# Recognition of a Paraburkholderia DUF1488 family protein by an antibody Fv

The surface covered on the target, a DUF1488 family protein from Paraburkholderia, comprised an N-terminal loop, a helix bearing both nonpolar and charged side chains, and the loop leading into that helix. In the starting antibody Fv, heavy-chain CDR-H2 spanned the N-terminal loop and the helix, CDR-H1 lay against the helix, and CDR-H3 met its beginning. The light chain reached the far end of the N-terminal loop.

Target sequence: MDSTFAADVSLSADGKLVLFFISAHNQSVQCSISREALEQHFWLPAGANDARTLKAFADGRQRITAAAERRMLKSSGAPIALNTAEFARQ

Starting Fv: VH: QVQLVQSGAEVKKPGASVKVSCKASGYTFTDDLIHWVRQAPGQGLEWMGYILMSYGLKNYHQNFKDRVTMTRDTSISTAYMELSRLRSDDTAVYYCARVDADDSYPDAMDPWGQGTTVTVSS VL: DIVMSQSPSSLSASVGDRVTITCKSSQSLYNSDDKKNLLAWYQQKPGKSPKLLIYWADKLESGVPDRFSGSGSGTDFTLTISSLQPEDFATYYCQQGRPRPTFGQGTKLEIK

Here is the predicted structure of the unmutated complex.
């Protein structure tokens, strides 16, 4: 799996975002996914601890990476914030 | 009971590397966040980073980012911390500590490994 | 990083004394979504690894004597030992667990 995806993964200070990076144009693009999106679309229980939150992120890594890459195509280099709307069914 | 057993003491010269292991027993390793924390003689606890055992997701403290590598081998329930370009001020006891990803467990580190003493001297 | 400040850095006390150790964080540790303060207390005896005493600021870990208690919320936290026993002489650390764990400097509790 993508080594950039696995490195520098953390939570925001308030625990409401998982912070990660994807590669673009020899630069890392800063990304986030909300805890709410993980709860609604990636099986994260409400009130889960940090370790469980990181596991939910990892379990969903293919969908999350694809969503971030789709957003990167539209706005090269800008930080990407993924929320619940990003994963709503079409 | 859940236990973390670390590798034995190491004596190293400046410039060398050390790799400390942390083996879990009594549970499935794939749901754990493993932290590495060190303690210099007479000093407090210093967090170095963590690794999520299930997928190898990791985050390192900035002070160690250029010199530390955390890895795991889930087939033998073992986490590793490697510190390169050792200096005399890297002399410390190095601990691994677990945070369980189970929703019914606290966010705190429990248990801790017994510690691995690394002495860096010329 | 969230800075954790403990006080006092050391103290001397006798068996039977009530002991209070304080811990202050540079940012609130209260999470309104789960209604928990992400603050833990550890005990460390010489030559031994730290042992978890209290999690979520005020919850006693299984097997820890009830003379230990934790209190506080937000940025100000207290560990109390209601009646000090000989086995309680140790160094105590507070720890915040989000986003990057940090520890207080420690409080060394010595026998008088």
């Amino acid at each position: 799996m993508d080594s950039t995806f696995a490195a520098d993964v953390s939570l925001s200070a308030d625990g409401k975002l998982v912070l990660f990076f994807i590669s673009a144009h020899n630069q890392s693009v800063q990304c986030s996914i909300s805890r709410e999106a993980l709860e609604q679309h990636f099986w994260l229980p409400a009130g889960a601890n940090d370790a469980r939150t990181l596991k939910a992120f990892a379990d969903g890594r293919q969908r999350i990476t694809a969503a971030a890459e789709r957003r990167m195509l539209k706005s090269s280099g800008a930080p990407i914030a993924l929320n619940t709307a990003e994963f709503a069914r079409q | 009971q859940v236990q973390l057993v670390q590798s034995g003491a190491e004596v190293k010269k400046p410039g060398a590397s050390v790799k400390v292991s942390c083996k879990a027993s009594g549970y499935t390793f794939t749901d754990d966040l493993i932290h590495w924390v060190r303690q210099a003689p007479g000093q407090g606890l210093e967090w170095m980073g963590y690794i999520l055992m299930s997928y190898g997701l990791k985050n390192y403290h900035q002070n160690f980012k250029d010199r530390v590598t955390m890895t795991r081998d889930t087939s033998i329930s073992t986490a590793y911390m490697e510190l390169s370009r050792l200096r005399s001020d890297d002399t410390a006891v190095y601990y691994c500590a677990r945070v369980d990803a189970d929703d019914s467990y606290p966010d705190a580190m429990d248990p801790w490994g017994q510690g691995t003493t690394v002495t860096v001297s010329s | 990083d969230i800075v954790m400040s403990q006080s006092p850095s050391s103290l001397s006390a006798s068996v039977g004394d009530r002991v209070t150790i304080t811990c202050k964080s540079s940012q609130s540790l209260y999470n309104s979504d789960d209604k928990k303060n992400l603050l833990a207390w550890y005990q460390q005896k010489p030559g031994k690894s730290p042992k978890l005493l209290i999690y979520w600021a005020d919850k006693l870990e299984s097997g820890v004597p009830d003379r230990f208690s934790g209190s506080g919320s937000g940025t100000d936290f207290t560990l109390t030992i209601s009646s000090l026993q000989p086995e309680d002489f140790a160094t105590y650390y507070c720890q915040q667990g989000r986003p990057r764990p940090t520890f207080g400097q420690g409080t060394k509790l010595e026998i008088k």

All structures and binding outcomes described here were computed, with no experimental measurements behind them. Numbering ran sequentially along each chain and followed no antibody scheme. Each candidate was built from, and compared with, the best design so far, called the incumbent.

## 1. Light-chain Arg98

The edit evaluated was light-chain p.Arg98Lys, and the result was predicted to bind far more loosely than the incumbent. In CDR-L3, the arginine had rested against target Ala13 and Gly15 and formed a salt bridge with target Asp50, despite lying near target Arg35. The candidate could not be placed reliably on the target. Since lysine preserved the charge, arginine's reach or flat guanidinium group probably mattered.

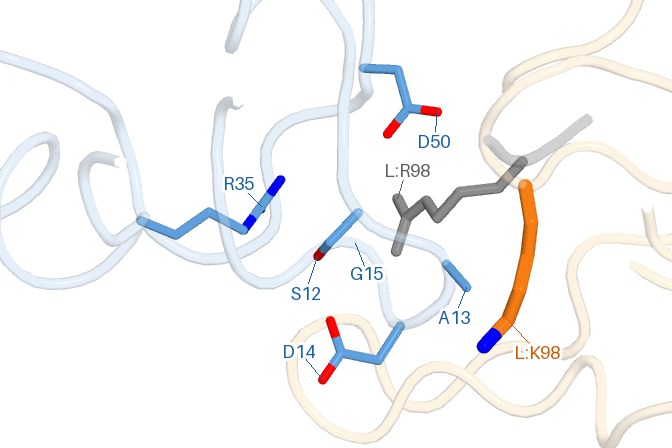
Light-chain p.Arg98Lys near target Ala13, Gly15, Arg35 and Asp50, with the old side chain gray, the new one orange and target residues blue. Each close-up shows one of several predicted models, with close polar atoms joined by dashes; the discussion ignores those that don't recur across predictions.

## 2. Heavy-chain Tyr55 and Leu57, light-chain Asp33

Heavy-chain p.Tyr55Thr and p.Leu57Val were tried with light-chain p.Asp33Arg; modelled binding dropped steeply. In CDR-H2, Tyr55 had hydrogen-bonded to target Asp59, and Leu57 had occupied a nonpolar patch including target Phe5, Val9 and Phe57. Light-chain Asp33 had paired with target Lys16. No dependable complex emerged, and the effect of shortening the heavy-chain residues could not be separated from that of the charge reversal.

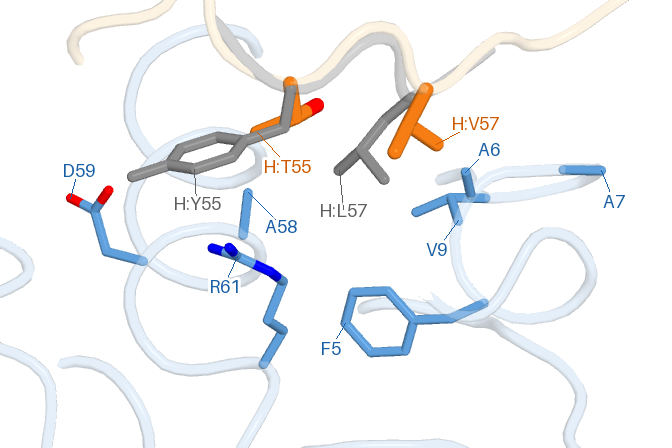
Heavy-chain p.Leu57Val and p.Tyr55Thr, laid onto the earlier pose, beside target Phe5, Val9, Ala58 and Asp59.

## 3. Heavy-chain Tyr50 and Tyr55, light-chain Arg98

The computed verdict on heavy-chain p.Tyr50Asp and p.Tyr55Leu with light-chain p.Arg98Gln was greatly reduced binding. Heavy-chain Tyr50 had touched target Leu54 and hydrogen-bonded to the backbone of target Val9. The edits removed both tyrosine rings and the charge that had paired with target Asp50. Any of these losses might have left the binding mode unresolved.

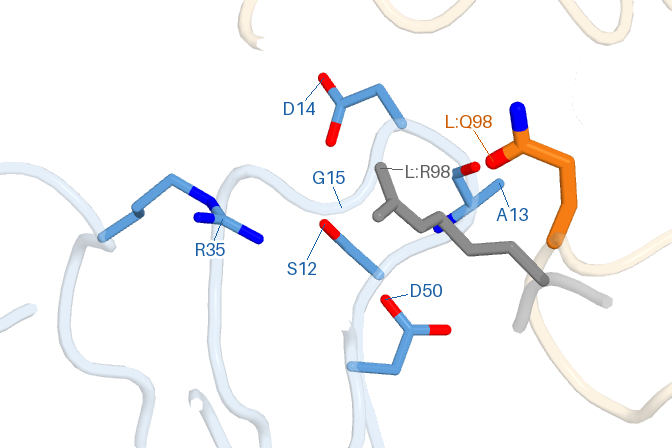
Light-chain p.Arg98Gln, laid onto the earlier pose, near target Ala13, Gly15 and Asp50.

## 4. Heavy-chain Leu33

With heavy-chain p.Leu33Tyr, predicted binding went down sharply. This CDR-H1 leucine had fitted against Ala51 and Leu54 of the target helix. The tyrosine candidate found no convincing placement, suggesting that the site could not accommodate a larger, rigid ring with a polar tip.

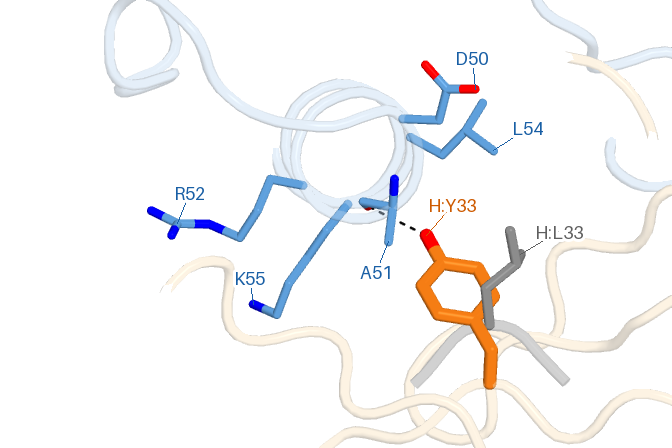
Heavy-chain p.Leu33Tyr beside target Asp50, Ala51 and Leu54.

## 5. Heavy-chain Asp107

In the modelled complex, heavy-chain p.Asp107Thr was a strongly affinity-reducing edit. The CDR-H3 aspartate had lain against target Asn49, while the threonine's contacts could not be assigned. Branching near the backbone may have disturbed the loop, but the original contact did not explain so large a loss. The starting Fv remained the incumbent.

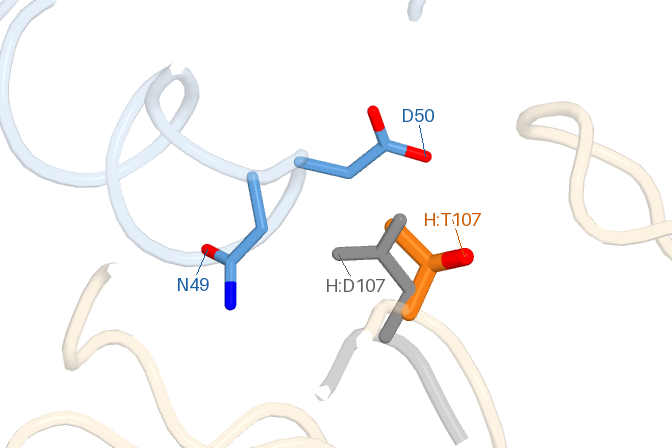
Heavy-chain p.Asp107Thr beside target Asn49 and Asp50.

## 6. Heavy-chain Leu57 and Asp107

Heavy-chain p.Leu57Ile and p.Asp107His were evaluated together, giving a binder predicted to be tighter than the incumbent. Ile57 kept target Phe5, Ala6 and Val9, exchanging Phe57 and Ala58 for Leu54. His107 retained target Asn49 and also reached Asp50, plausibly a better neighbour for histidine than for another carboxylate.

Nearby contacts shifted: heavy-chain Leu33 traded target Leu54 for Asp50, heavy-chain Asn59 met target Ser10, and heavy-chain Tyr50 lost its hydrogen bond. Neither edit could be credited alone, and both were carried forward.

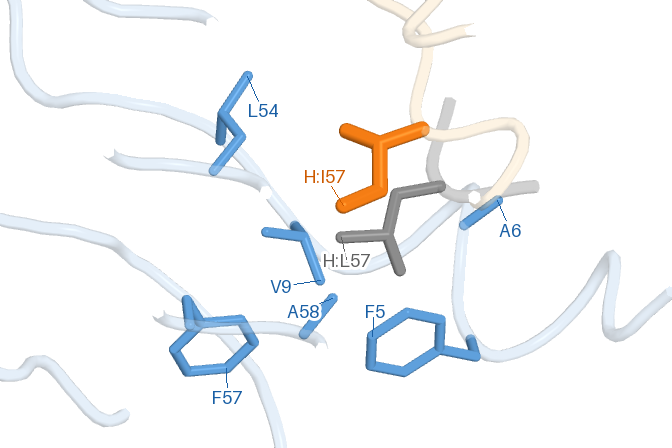
Heavy-chain p.Leu57Ile among target Phe5, Ala6, Val9, Leu54 and Phe57.

## 7. Heavy-chain Gly56

Heavy-chain p.Gly56Ser was tried; binding dropped, according to the model. The CDR-H2 glycine had only grazed target Ala6, and serine made no persistent contact. The cost may have arisen within the loop, since glycine permits backbone angles that other residues adopt less readily.

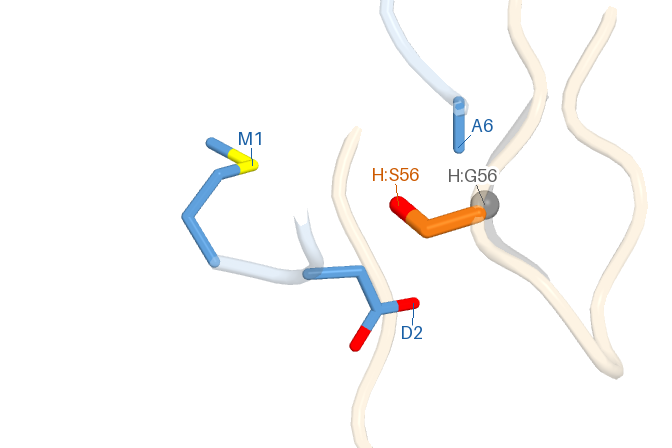
Heavy-chain p.Gly56Ser near target Met1, Asp2 and Ala6.

## 8. Light-chain Pro99

The verdict on light-chain p.Pro99Tyr was much weaker predicted binding. Proline had nestled against target Leu11, Ala13 and Gly15, whereas the candidate had no well-defined bound arrangement. The compact ring probably both shaped CDR-L3 and suited its close approach to the target loop.

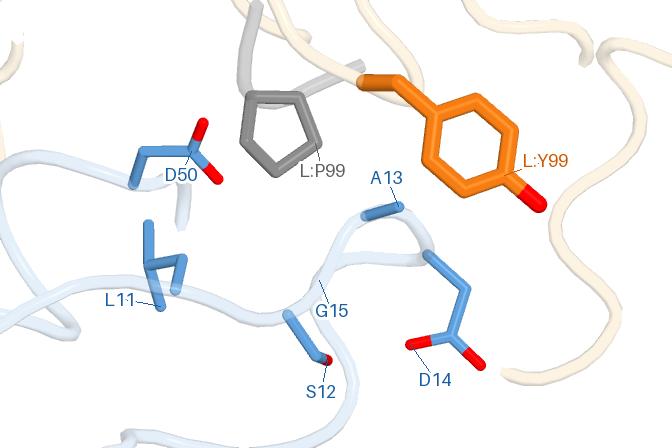
Light-chain p.Pro99Tyr, laid onto the earlier pose, beside target Leu11, Ala13 and Gly15.

## 9. Heavy-chain Asp31, light-chain Asp33 and Arg100

Under heavy-chain p.Asp31Trp with light-chain p.Asp33Glu and p.Arg100Val, expected binding went down a long way. Heavy-chain Asp31 had formed a salt bridge with target Lys55, which tryptophan could not replace. In this incumbent, light-chain Asp33 had paired with target Arg35, close to target Glu36 and Glu39, while light-chain Arg100 had no lasting partner. The new complex was too uncertain to apportion the loss.

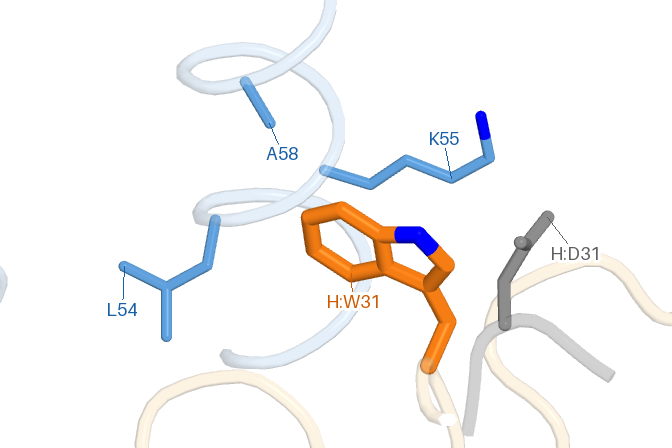
Heavy-chain p.Asp31Trp beside target Leu54, Lys55 and Ala58.

## 10. Heavy-chain Asp31 and Tyr55

For the computed complex, heavy-chain p.Asp31Trp with p.Tyr55Val was a severely affinity-reducing combination. It removed the charge facing target Lys55 and the phenolic ring that had covered target Ala58 and bonded to Asp59. No trustworthy placement resulted, consistent with a need for polar partners along the helix, although neither edit was tested alone.

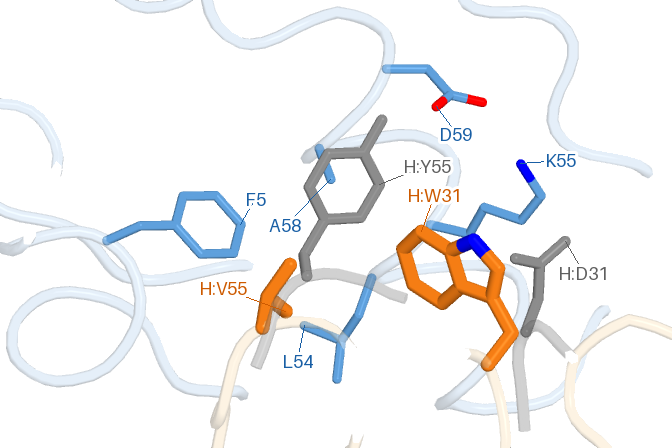
Heavy-chain p.Tyr55Val and p.Asp31Trp near target Lys55, Ala58 and Asp59.

## 11. Heavy-chain Ala101, light-chain Ser32 and Asp34

The candidate evaluated carried heavy-chain p.Ala101Leu with light-chain p.Ser32Ala and p.Asp34Glu, and was predicted to be a far looser binder. Heavy-chain Ala101 had sat against target Ala51 and Arg52. In CDR-L1, Ser32 had brushed target Lys16 and Asp34 had met target Gly47. Crowding by leucine was one possible cause, but no reliable structure showed it.

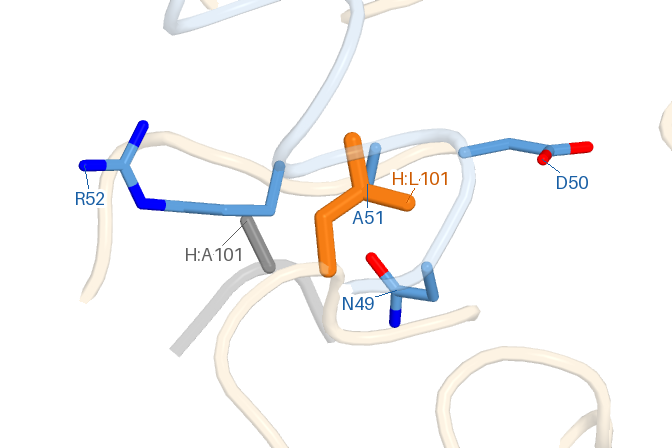
Heavy-chain p.Ala101Leu, laid onto the earlier pose, beside target Asn49, Ala51 and Arg52.

## 12. Heavy-chain Ser104 and Pro106, light-chain Asp34

Heavy-chain p.Ser104Val and p.Pro106His were tried with light-chain p.Asp34Leu; modelled binding rose greatly. Where the CDR-H3 serine had lacked a stable contact, Val104 pressed against target Pro45, Ala48 and Arg52, and its backbone hydrogen-bonded to target Asn49. Heavy-chain His106 replaced proline's packing against that asparagine with a backbone hydrogen bond. Light-chain Leu34 kept the contact with target Gly47.

Nonpolar side chains plausibly suited this proline- and alanine-bearing target loop, and replacing the binder's proline freed a backbone NH. Elsewhere, heavy-chain Leu33 regained target Leu54, although light-chain Asp33 lost its salt bridge. The edits shared the credit and all entered the incumbent.

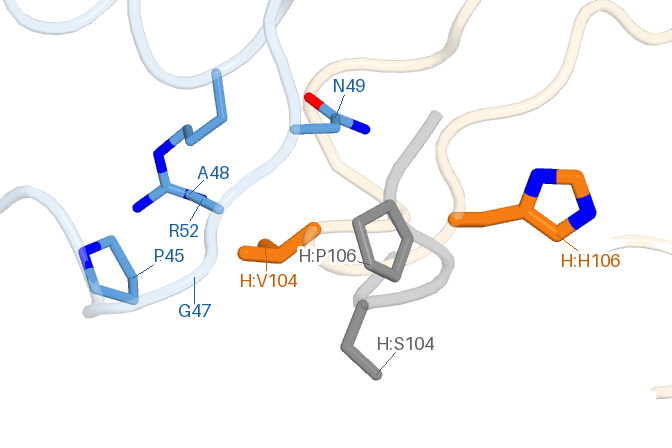
Heavy-chain p.Ser104Val and p.Pro106His beside target Pro45, Ala48, Asn49 and Arg52.

## 13. Heavy-chain Lys58, light-chain Pro99

The predicted verdict on heavy-chain p.Lys58Val with light-chain p.Pro99Arg was heavily reduced binding. Lys58 had touched target Ala7 and joined target Val9 through a backbone-to-backbone hydrogen bond; valine scarcely reached Val9. Arg99 kept target Gly15 but exchanged Leu11 for Asp14. CDR-H1 also lost packing against the helix, suggesting a disturbance that spread beyond the edited sites.

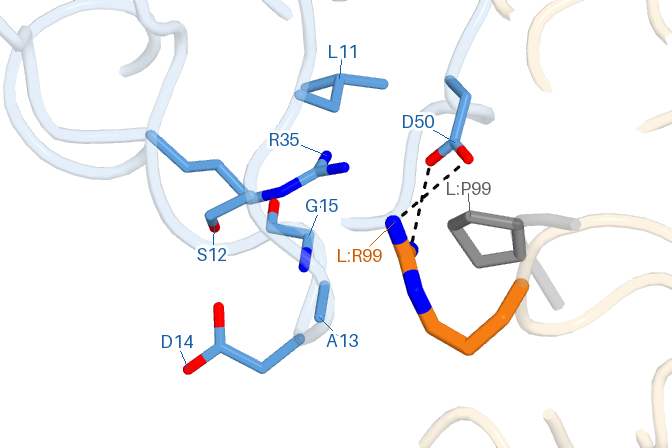
Light-chain p.Pro99Arg, with the old binder laid onto the new pose, near target Leu11, Asp14 and Gly15.

## 14. Heavy-chain Leu52, Tyr55 and Val99

With heavy-chain p.Leu52Lys, p.Tyr55Asn and p.Val99Phe, computed binding fell drastically. Leu52 had contacted target Leu54, Tyr55 had covered target Ala58, Asp59 and Arg61, and Val99 had met target Asn49 and Ala51. The candidate's position on the target was indeterminate. Charge at a nonpolar contact, loss of the tyrosine ring and added bulk in CDR-H3 were all plausible liabilities.

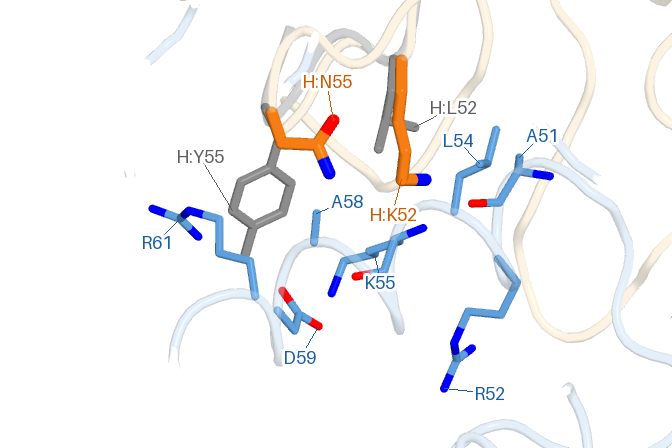
Heavy-chain p.Leu52Lys and p.Tyr55Asn, laid onto the earlier pose, near target Leu54, Lys55, Asp59 and Arg61.

## 15. Heavy-chain Lys58 and Tyr105

In the predicted complex, heavy-chain p.Lys58Tyr with p.Tyr105Asp was a strongly affinity-reducing change. Tyr58 preserved the backbone bond to target Val9 and added bonding to target Ala7. Asp105, however, gave up tyrosine's packing against target Pro45, Gly47 and Ala48, and heavy-chain Val104 lost its bond to the backbone of target Asn49. This pattern pointed toward the CDR-H3 edit without isolating it.

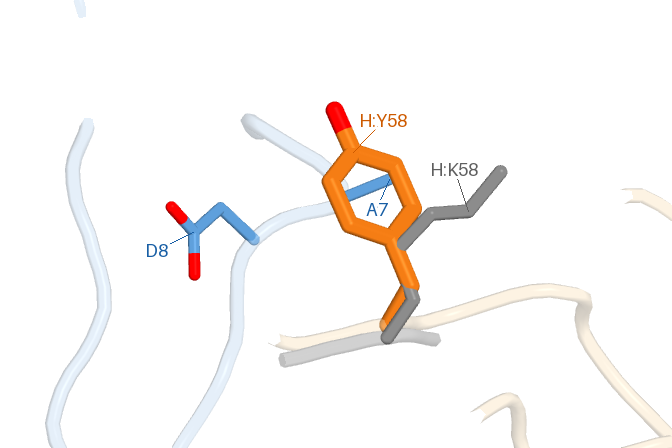
Heavy-chain p.Lys58Tyr beside target Ala7 and Asp8.

## 16. Heavy-chain Ala101

It was heavy-chain p.Ala101Lys that was evaluated, and the candidate was expected to bind more loosely than the incumbent. Lysine kept alanine's contacts with target Ala51 and Arg52 and extended to target Lys55. Despite further contacts elsewhere, heavy-chain Val104 lost a hydrogen bond to target Asn49. Placing a long cation among basic residues may have cost more than the extra packing returned.

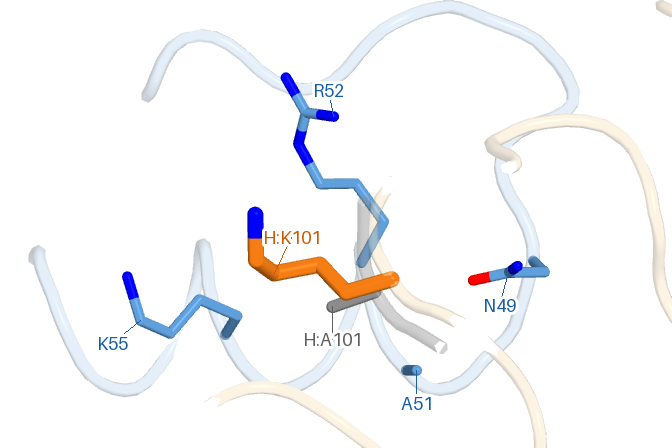
Heavy-chain p.Ala101Lys near target Ala51, Arg52 and Lys55.

## 17. Heavy-chain Asn59

Heavy-chain p.Asn59Ser was tried; predicted binding rose. Like asparagine, the CDR-H2 serine hydrogen-bonded to target Asp8 and touched target Ser10, so the contacts did not explain the gain. The shorter side chain may have made the same bond with less strain. The edit was carried forward.

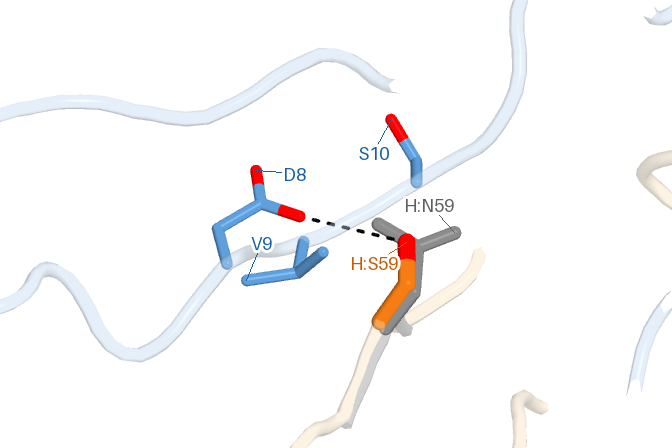
Heavy-chain p.Asn59Ser beside target Asp8, Val9 and Ser10.

## 18. Heavy-chain Leu33, light-chain Pro99

The modelled verdict on heavy-chain p.Leu33Asn with light-chain p.Pro99Leu was far weaker binding. Leu33 had covered target Asp50, Ala51 and Leu54, and Pro99 had met target Leu11 and Gly15. No credible bound structure emerged, perhaps because a nonpolar contact became polar while CDR-L3 lost its constraining ring. The incumbent stood.

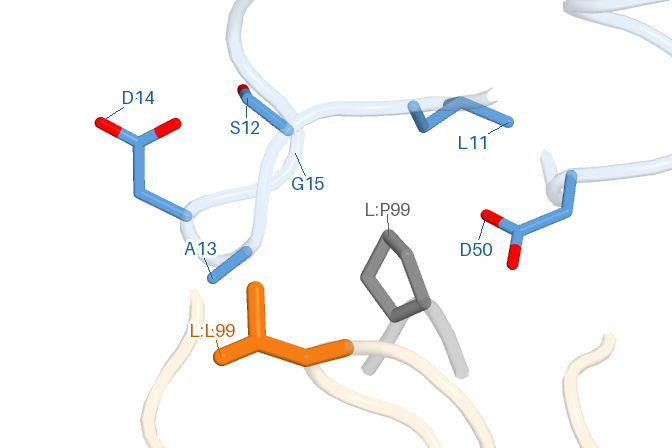
Light-chain p.Pro99Leu, laid onto the earlier pose, near target Leu11, Ala13 and Gly15.

## The resulting design and the target's preferences

The best design combined heavy-chain p.Leu57Ile, p.Asn59Ser, p.Ser104Val, p.Pro106His and p.Asp107His with light-chain p.Asp34Leu. Its interface was confidently modelled, and its predicted binding far exceeded that of the starting Fv.

Best design: VH: QVQLVQSGAEVKKPGASVKVSCKASGYTFTDDLIHWVRQAPGQGLEWMGYILMSYGIKSYHQNFKDRVTMTRDTSISTAYMELSRLRSDDTAVYYCARVDADDVYHHAMDPWGQGTTVTVSS VL: DIVMSQSPSSLSASVGDRVTITCKSSQSLYNSDLKKNLLAWYQQKPGKSPKLLIYWADKLESGVPDRFSGSGSGTDFTLTISSLQPEDFATYYCQQGRPRPTFGQGTKLEIK

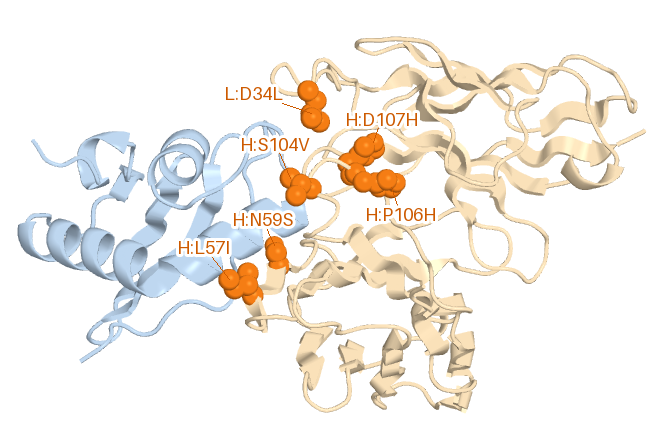
The whole final complex, with the target pale blue, the binder pale orange and side chains differing from the start as orange spheres.

Along the target helix, the predictions favored medium-sized aliphatic residues at heavy-chain 33 and 52 against target Leu54, tyrosines at heavy-chain 50 and 55, and a small alanine at heavy-chain 101. Along the N-terminal loop, they favored nonpolar heavy-chain Ile57, backbone pairing through heavy-chain 58, a short hydrogen-bonding side chain at heavy-chain 59, and light-chain Pro99. Around target Pro45 to Asn49, they favored cover from heavy-chain Val104 and Tyr105 and light-chain Leu34, with the CDR-H3 backbone bonding to target Asn49. Several of these preferences rested on combined edits.

Single edits argued against tyrosine at heavy-chain 33 or light-chain 99, and against heavy-chain Ser56, Lys101 and Thr107. Arginine was preferred to lysine at light-chain 98, although its salt bridge was absent from the best design. Combinations that removed heavy-chain Asp31, Tyr55 or Tyr105 also fared poorly. Overall, the predictions favored close nonpolar packing around preserved backbone hydrogen bonds, without added bulk or positive charge against the helix.